Antibody variants against a bacterial disulfide oxidoreductase

The target was a bacterial disulfide oxidoreductase, and the binder was an antibody Fv. The site combined a helical surface, bearing aromatic, aliphatic and basic side chains, with neighbouring loops and a strand.

Target sequence: MRRTEDGKLEVFVYGTGIICASCVNAPSSEETASWLQSLFNRKYGEQIHVRYIDFQKPTNEEEKAFARRMMLEDLWYPVVLIEDEIVTEGNPNLKKIFKKLDQLGIKPIEDE

Starting heavy-chain and light-chain sequences: VH: EVTLKESGPALVKPTQTLTLTCTFSGFSLATVKVEAGWIRQPPGKALEWLANIDSNDDTDYNPSLKNRLTISKDTSKNQVVLTMTNMDPVDTATYYCARIGVIALAVWGQGTMVTVSS VL: DIQMTQSPSSLSASVGDRVTITCLASEDVDYALAWYQQKPGKAPKLLIYAAFKLPSGVPSRFSGSGSGTDYTLTISSLQPEDFATYYCQQFYDLPYTFGGGTKVEIK

A model of the two together, with the target as the first chain:
């Protein structure tokens, strides 16, 4: 399970800062990653860290390899990865994301 | 700026088929994958979701209207198209198209009035 | 189907008042909720997405809160241009249902 040094599950968001016509009046990939972090903080507390990766500026071999895969497979960014699995591409699908987190044993914090 | 405009107002007789087009301006559907939907609002009443089409052209329909609705993209005309069969006076409403964003209908067209009467 | 119940159905308030509108879902919608503002004769306009996020250009007096089944739209200081009908919508499960609307009237 991919985790930070302090034990948070890492959720990866691959996207780009390039302006695209479909992004007008919609959040960018980086804004989507920031929003996902805020949502996870509200629902899961401090269990999850969202990491944004610009696939046009990969910084290591793993990021380079996935960036090539995105191009070869024509994946629709932003792409959300959890445990090296593509969970969603394009607009985030919260139902799929929450299902994957539940399968990994990541439980919501409960307020009564 | 991305804008959406529905085809002009329509007067339709009962049992006829309604076809509405939503024309996108500001980008090309041939080169950009978008998600879009249709919503209606009878006069003085609440909004009702009708149909969505996603970036992979998969469709979802309101189950109460599923057999009457078809949504599609016409990239050659830069349009999203809604077809609704067997129109009835209760279907009289303003019809809106919208671009789907992150967990919301992010950009709406101005709406088009559809009147169903003899 | 997930039923969305808004309350109140209408309200009257003075300029400067704090206004609260609630939206109750029949099932947990996990922040998959939007708020729209609709002025007479106009198309709805997105006001809040993902239960708590403001799109660029929406005044900061608008805020969204809540979780699970209970969601709230708050206008911290009502302005004359805020009289409108407000709708919530869930994007959790098909069909993507709307609330019945809340009409806000100025005094």
């Amino acid at each position: 399970m991919r985790r930070t040094e302090d034990g948070k599950l890492e959720v990866f968001v691959y996207g780009t800062g390039i302006i695209c016509a479909s992004c007008v009046n919609a959040p960018s990939s980086e804004e989507t990653a920031s929003w996902l972090q805020s949502l996870f903080n509200r629902k899961y507390g401090e269990q999850i860290h969202v990491r944004y990766i610009d696939f046009q500026k990969p910084t290591n071999e793993e990021e380079k390899a996935f960036a090539r895969r995105m191009m070869l497979e024509d994946l629709w960014y932003p792409v959300v990865l959890i445990e090296d699995e593509i969970v969603t591409e394009g607009n985030p699908n919260l139902k799929k994301i929450f299902k994957k987190l539940d399968q990994l044993g990541i439980k919501p914090i409960e307020d009564e | 700026e991305v804008t959406l405009k529905e085809s002009g107002p329509a007067l339709v007789k009962p049992t006829q088929t309604l076809t509405l087009t939503c024309t996108f301006s500001g980008f090309s559907l041939a080169t950009v994958k978008v998600e879009a939907g249709w919503i209606r609002q009878p006069p003085g009443k609440a909004l009702e979701w009708l149909a969505n089409i996603d970036s992979n052209d998969d469709t979802d329909y309101n189950p109460s209207l599923k057999n009457r609705l078809t949504i599609s993209k016409d990239t050659s005309k830069n349009q999203v198209v809604l077809t609704m069969t067997n129109m009835d006076p209760v279907d009289t409403a303003t019809y809106y198209c919208a671009r789907i964003g992150v967990i919301a209908l992010a950009v709406w067209g101005q709406g088009t009035m559809v009147t169903v009467s003899s | 189907d997930i039923q969305m119940t808004q309350s109140p159905s209408s309200l009257s308030a003075s300029v400067g008042d704090r206004v609260t509108i609630t939206c109750l879902a029949s099932e947990d919608v996990d922040y998959a909720l939007a708020w729209y503002q609709q002025k007479p004769g106009k198309a709805p306009k997105l006001l809040i997405y993902a239960a708590f996020k403001l799109p660029s250009g929406v005044p900061s007096r608008f805020s969204g809160s809540g979780s699970g089944t209970d969601y709230t739209l708050t206008i911290s200081s009502l302005q004359p241009e805020d009289f409108a009908t407000y709708y919530c919508q869930q994007f959790y499960d098909l069909p993507y249902t709307f609330g019945g609307g809340t009409k806000v009237e100025i005094k």

The target's helices presented W35, S38, L39, R42, K43, L94, K95 and F98, while W76 and N91 lay in loops and E89 on a strand. Residues were numbered sequentially along each chain, without an antibody numbering scheme. All structures and binding changes were computed, and none was checked by measurement. Each candidate was built on, and compared with, the best design so far, called the baseline.

1. Light-chain F52Y added a hydroxyl to a CDR-L2 ring that rested against target S38, L39 and R42. With this mutation in the binder, predicted affinity fell, and F52 was kept. The candidate could not be placed reliably on the target, so a poor fit for the hydroxyl was only a guess.

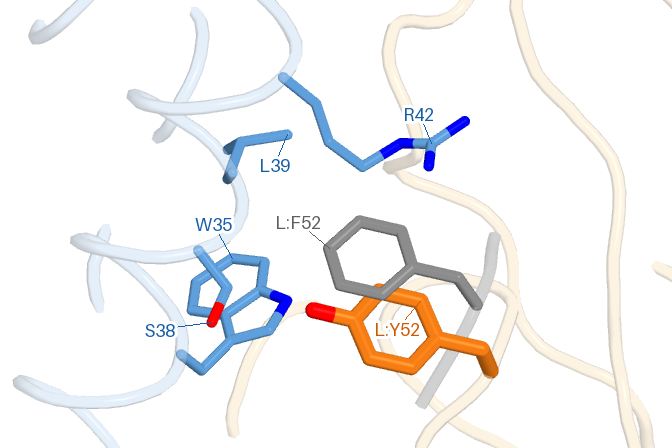
Light-chain F52Y beside target W35, S38, L39 and R42, with the old side chain gray, the new one orange and target residues blue. Dashes in these pictures mark polar contacts in a single prediction; the description keeps to bonds found in a majority of the models.

2. Light-chain D30T replaced a CDR-L1 aspartate that formed a salt bridge with target K43 and touched F98. The variant was predicted to associate less readily than the baseline and was dropped. Its bound structure was uncertain, but neutral threonine could not have preserved the charge pair, a plausible cause.

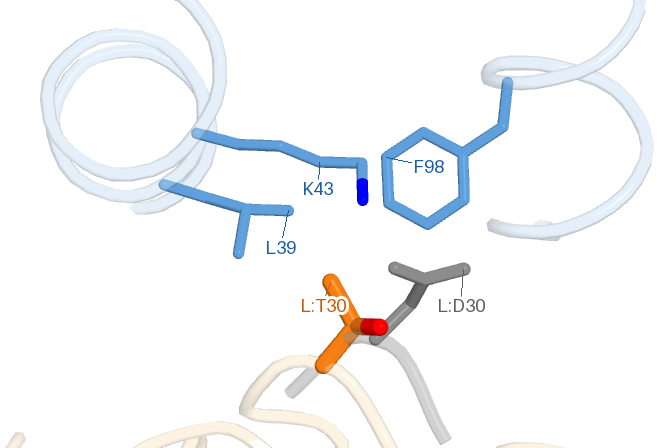
Light-chain D30T with target L39, K43 and F98.

3. Heavy-chain I103Y changed a CDR-H3 isoleucine that lay against target W35 and L94. In the calculations, the mutation appeared to compromise binding, so I103 stayed. No dependable geometry emerged, though tyrosine may have been too bulky or polar for this hydrophobic patch.

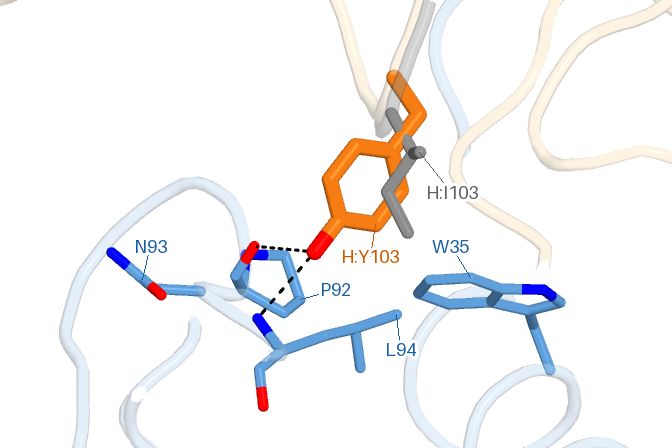
Heavy-chain I103Y with target W35, P92, N93 and L94.

4. Light-chain A50Y put a large ring in CDR-L2, where alanine had touched target W35. The baseline was predicted to remain the better binder. The new contacts were unresolved, but a spot where a methyl group already reached the target probably had little room to spare.

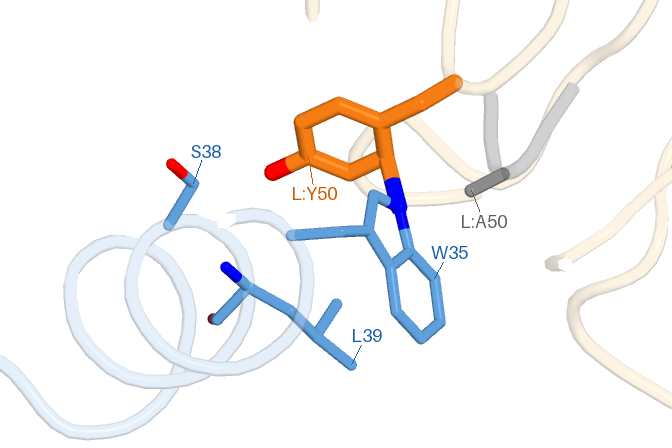
Light-chain A50Y with target W35, S38 and L39.

5. Heavy-chain E35N + light-chain F52V altered a CDR-H1 glutamate hydrogen-bonded to target N91, along with the ring covering target S38, L39 and R42. The prediction was reduced binding, and neither mutation was kept. Both shorter side chains might have fallen short of their partners, but there was no trustworthy structure, and their effects could not be separated.

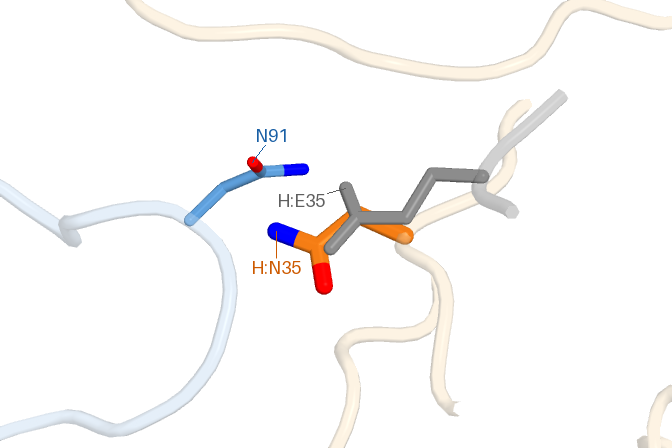
Heavy-chain E35N with target N91.

6. Heavy-chain E35Q + heavy-chain I103V neutralized the partner of target N91 and trimmed the side chain lying on target W35 and L94. When both went in, computed affinity dropped, and the baseline stood. The model gave no clear placement; an altered hydrogen bond or reduced hydrophobic contact could each have been responsible.

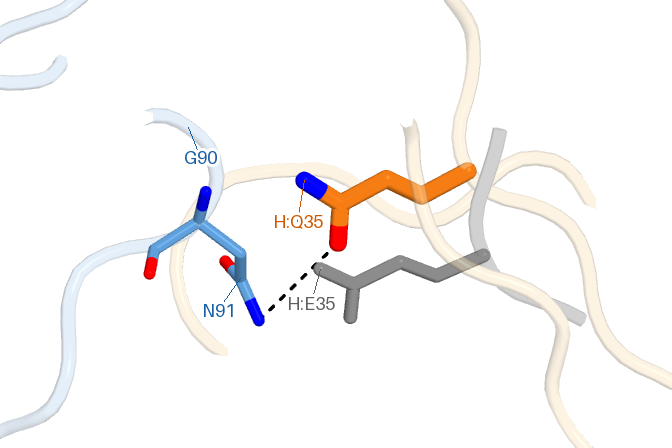
Heavy-chain E35Q with target G90 and N91.

7. Heavy-chain I103L + light-chain Y31P reshaped the contact with target W35 and L94 and removed a CDR-L1 ring from target L39 and R42. This variant was expected to bind less readily and was set aside. Its contacts could not be established. Proline may have cost packing or distorted the loop, and leucine's different branching may also have mattered.

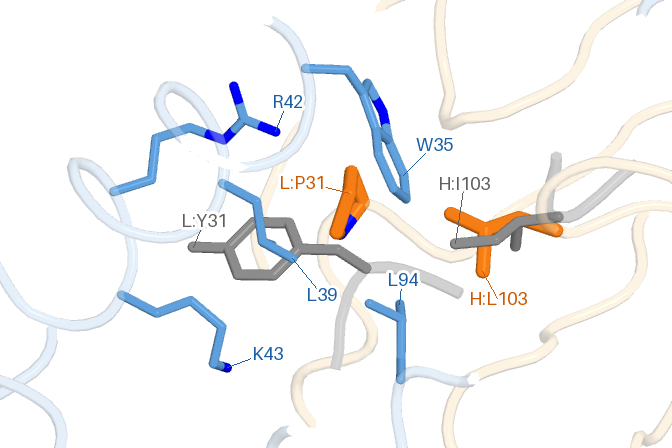
Light-chain Y31P + heavy-chain I103L with target W35, L39, R42, K43 and L94.

8. Light-chain F52L exchanged the ring on target S38, L39 and R42 for an aliphatic side chain. The mutation appeared to weaken modelled binding and was rejected. Again no reliable complex was obtained. Together with F52Y, the result suggested that the surface preferred a flat ring without a polar tip.

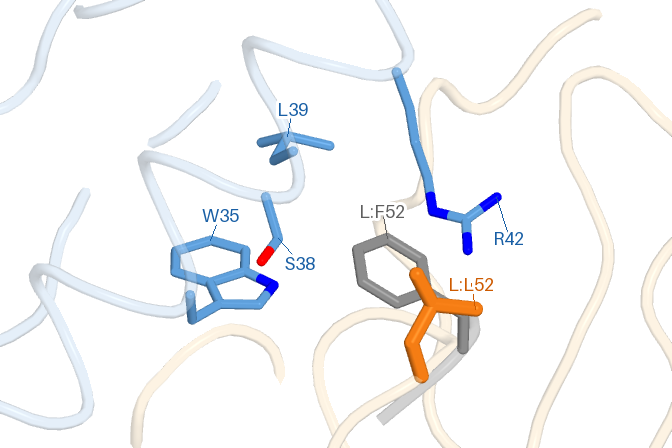
Light-chain F52L with target W35, S38, L39 and R42.

9. Heavy-chain N56R + light-chain D28R placed arginines in CDR-H2 and CDR-L1, at positions with no consistent target contact. The candidate was predicted to outperform the baseline and replaced it. Heavy-chain R56 formed a salt bridge with target E89, whereas light-chain R28 sat near the similarly charged target K43, and heavy-chain E35 lost its packing against target N91. The new bridge plausibly outweighed those costs, although neither mutation was tested alone.

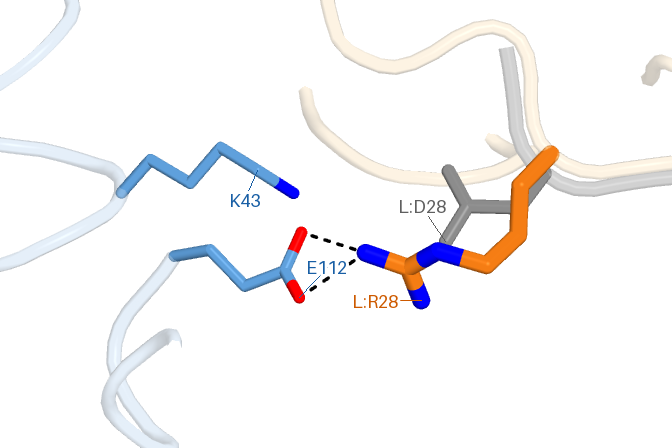
Light-chain D28R with target K43 and E112.

10. Heavy-chain V34F enlarged a CDR-H1 residue that only grazed target W76. The computed verdict was enhanced binding, and the mutation joined the baseline. Phenylalanine also made only marginal contact, so direct packing did not explain the gain. Heavy-chain D54 now met target W76 and light-chain D93 packed against target K95, hinting at an indirect effect on how the loops sat.

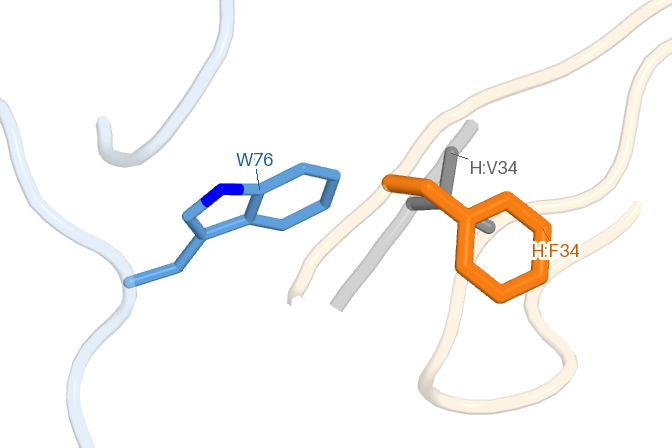
Heavy-chain V34F with target W76.

11. Light-chain Y92W widened a CDR-L3 aromatic that by then rested on target K95 and F98. With tryptophan in place, predicted affinity rose, and the mutation was carried forward. W92 kept both contacts and also reached target L94, while light-chain D93 gave up its packing against target K95. The larger ring probably covered more of the helix's nonpolar surface.

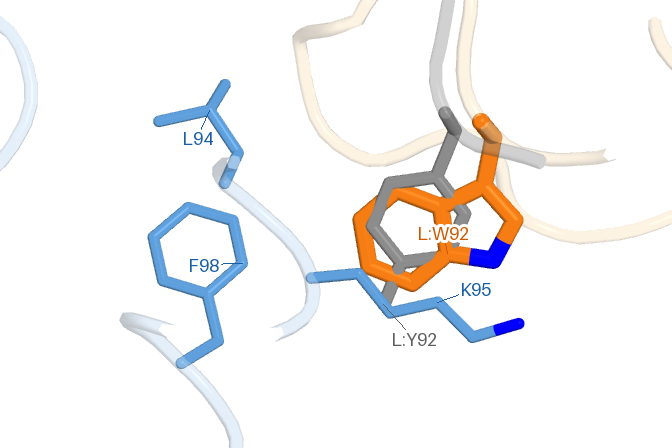
Light-chain Y92W with target L94, K95 and F98.

12. Heavy-chain R56Y + light-chain F52D replaced the arginine paired with target E89 and the ring on target S38, L39 and R42. The variant was predicted to associate far less readily and was discarded. Y56 hydrogen-bonded to target E89, and D52 formed a salt bridge with target R42. Elsewhere, heavy-chain D54, heavy-chain R99 and light-chain D30 lost contacts with target W76, V24 and F98, respectively. The new polar interactions apparently could not repay what was lost.

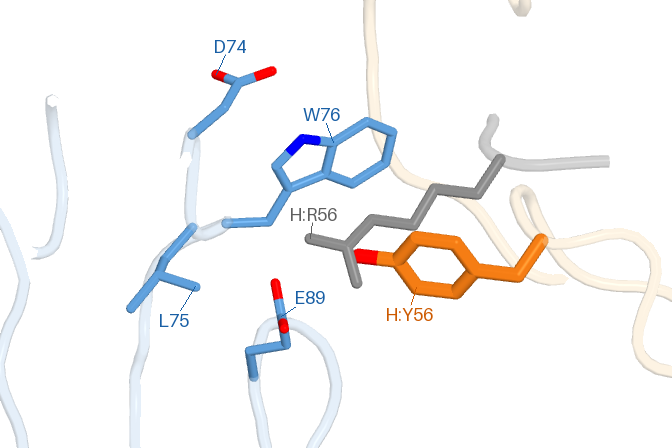
Heavy-chain R56Y with target D74, L75, W76 and E89.

13. Heavy-chain F34M substituted a flexible side chain for the ring that brushed target W76. The change appeared neutral for computed binding, so F34 stayed. Methionine likewise hardly reached the target, and heavy-chain E35 and S55 took over from D54 against target W76. A sizeable hydrophobic residue seemed sufficient here, aromatic or not.

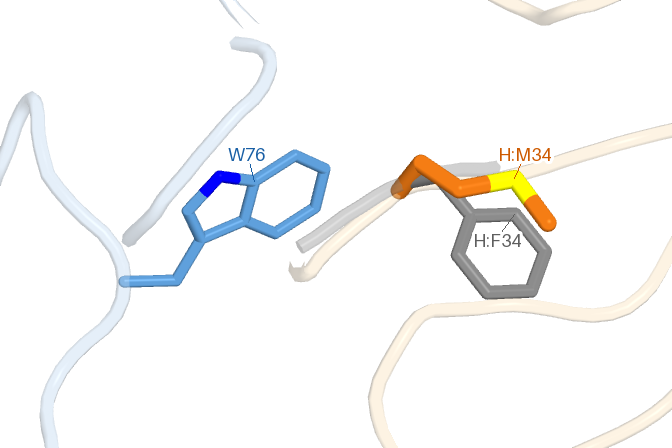
Heavy-chain F34M with target W76.

14. Heavy-chain R56Y + light-chain R28D removed both arginines, the first paired with target E89, the second near target K43 and by now bridged to E112. The candidate was predicted to roughly match the baseline, which was retained. Y56 packed against target W76 and E89 and hydrogen-bonded to the latter, while D28 made no lasting contact. Tyrosine seemed a workable alternative partner for E89, though the two mutations could have offset each other.

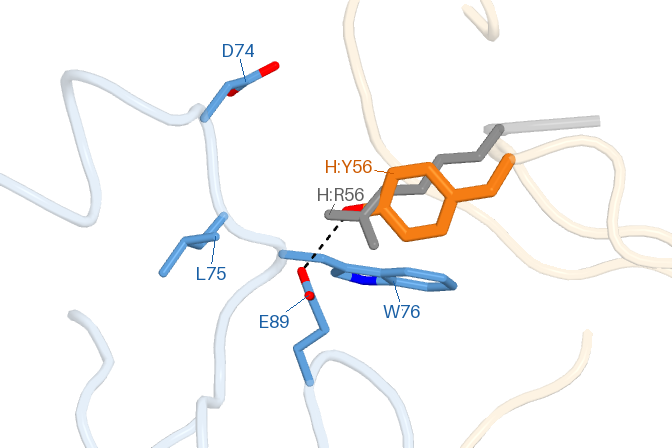
Heavy-chain R56Y with target D74, L75, W76 and E89.

15. Light-chain F52D, this time alone, removed the ring from target S38, L39 and R42. The prediction was sharply reduced binding, and F52 remained. Aspartate formed a salt bridge with target R42 but lost the packing, and light-chain K53 now lay close to that same positive residue. An exposed charge pair was probably a poor substitute for buried nonpolar surface. This mutation could have accounted for the large loss in candidate 12.

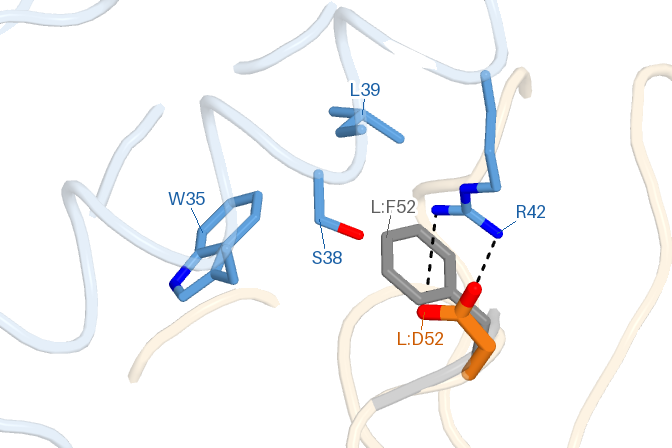
Light-chain F52D with target W35, S38, L39 and R42.

16. Heavy-chain F34D + heavy-chain R99S changed the ring skimming target W76 and a CDR-H3 arginine that hydrogen-bonded to the backbone of target S22 and V24. With both introduced, modelled affinity fell, and the baseline was kept. D34 hydrogen-bonded to target S22, which S99 scarcely reached. Heavy-chain V32, K33 and S55 gained contacts with target W76 as D54 lost its own, and heavy-chain V32 and V107 left target S22 and N25, respectively. Losing the arginine's hydrogen bonds or putting a charge at a hydrophobic position could each have explained the decline.

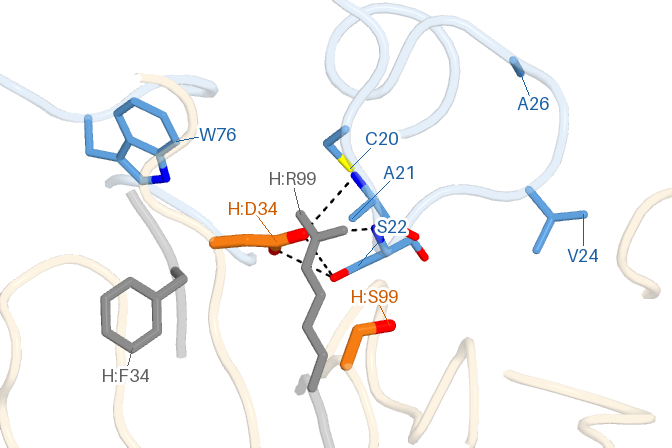
Heavy-chain R99S + heavy-chain F34D with target C20, A21, S22, V24, A26 and W76.

The best design was candidate 11, which carried heavy-chain V34F + N56R and light-chain D28R + Y92W. It ranked far above the start in predicted binding, and its interface was modelled with moderate confidence.

Final sequences: VH: EVTLKESGPALVKPTQTLTLTCTFSGFSLATVKFEAGWIRQPPGKALEWLANIDSRDDTDYNPSLKNRLTISKDTSKNQVVLTMTNMDPVDTATYYCARIGVIALAVWGQGTMVTVSS VL: DIQMTQSPSSLSASVGDRVTITCLASERVDYALAWYQQKPGKAPKLLIYAAFKLPSGVPSRFSGSGSGTDYTLTISSLQPEDFATYYCQQFWDLPYTFGGGTKVEIK

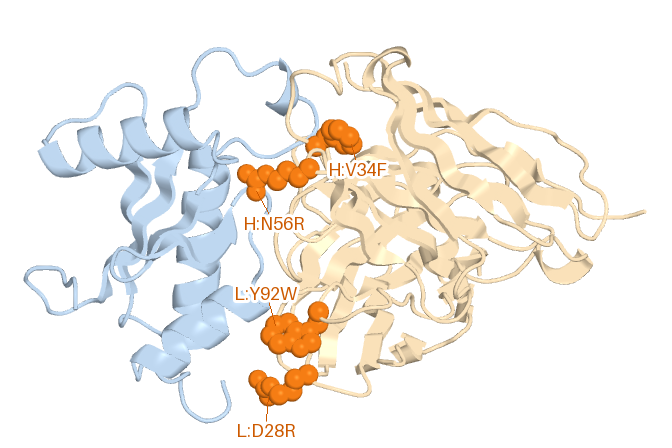
The final complex, with the target pale blue, the binder pale orange and side chains that differed from the start shown as orange spheres.

Overall, the predictions favored well-fitted hydrophobic cover for the target's helices. That meant phenylalanine at light-chain 52 over target S38, L39 and R42, with light-chain Y31 alongside, and tryptophan at light-chain 92 across target L94, K95 and F98. Around target W35, they favored a small residue at light-chain 50 and isoleucine at heavy-chain 103. A large hydrophobic residue, phenylalanine or methionine, suited heavy-chain 34, probably indirectly.

Among polar contacts, the favored designs kept an acid at light-chain 30 for target K43, arginine at heavy-chain 99 for the target backbone, and arginine or tyrosine at heavy-chain 56 for target E89, although the evidence for those heavy-chain positions came only from paired mutations. The predictions argued against putting tyrosine at light-chain 50 or heavy-chain 103 and, most strongly, against trading the ring of light-chain F52 for a salt bridge.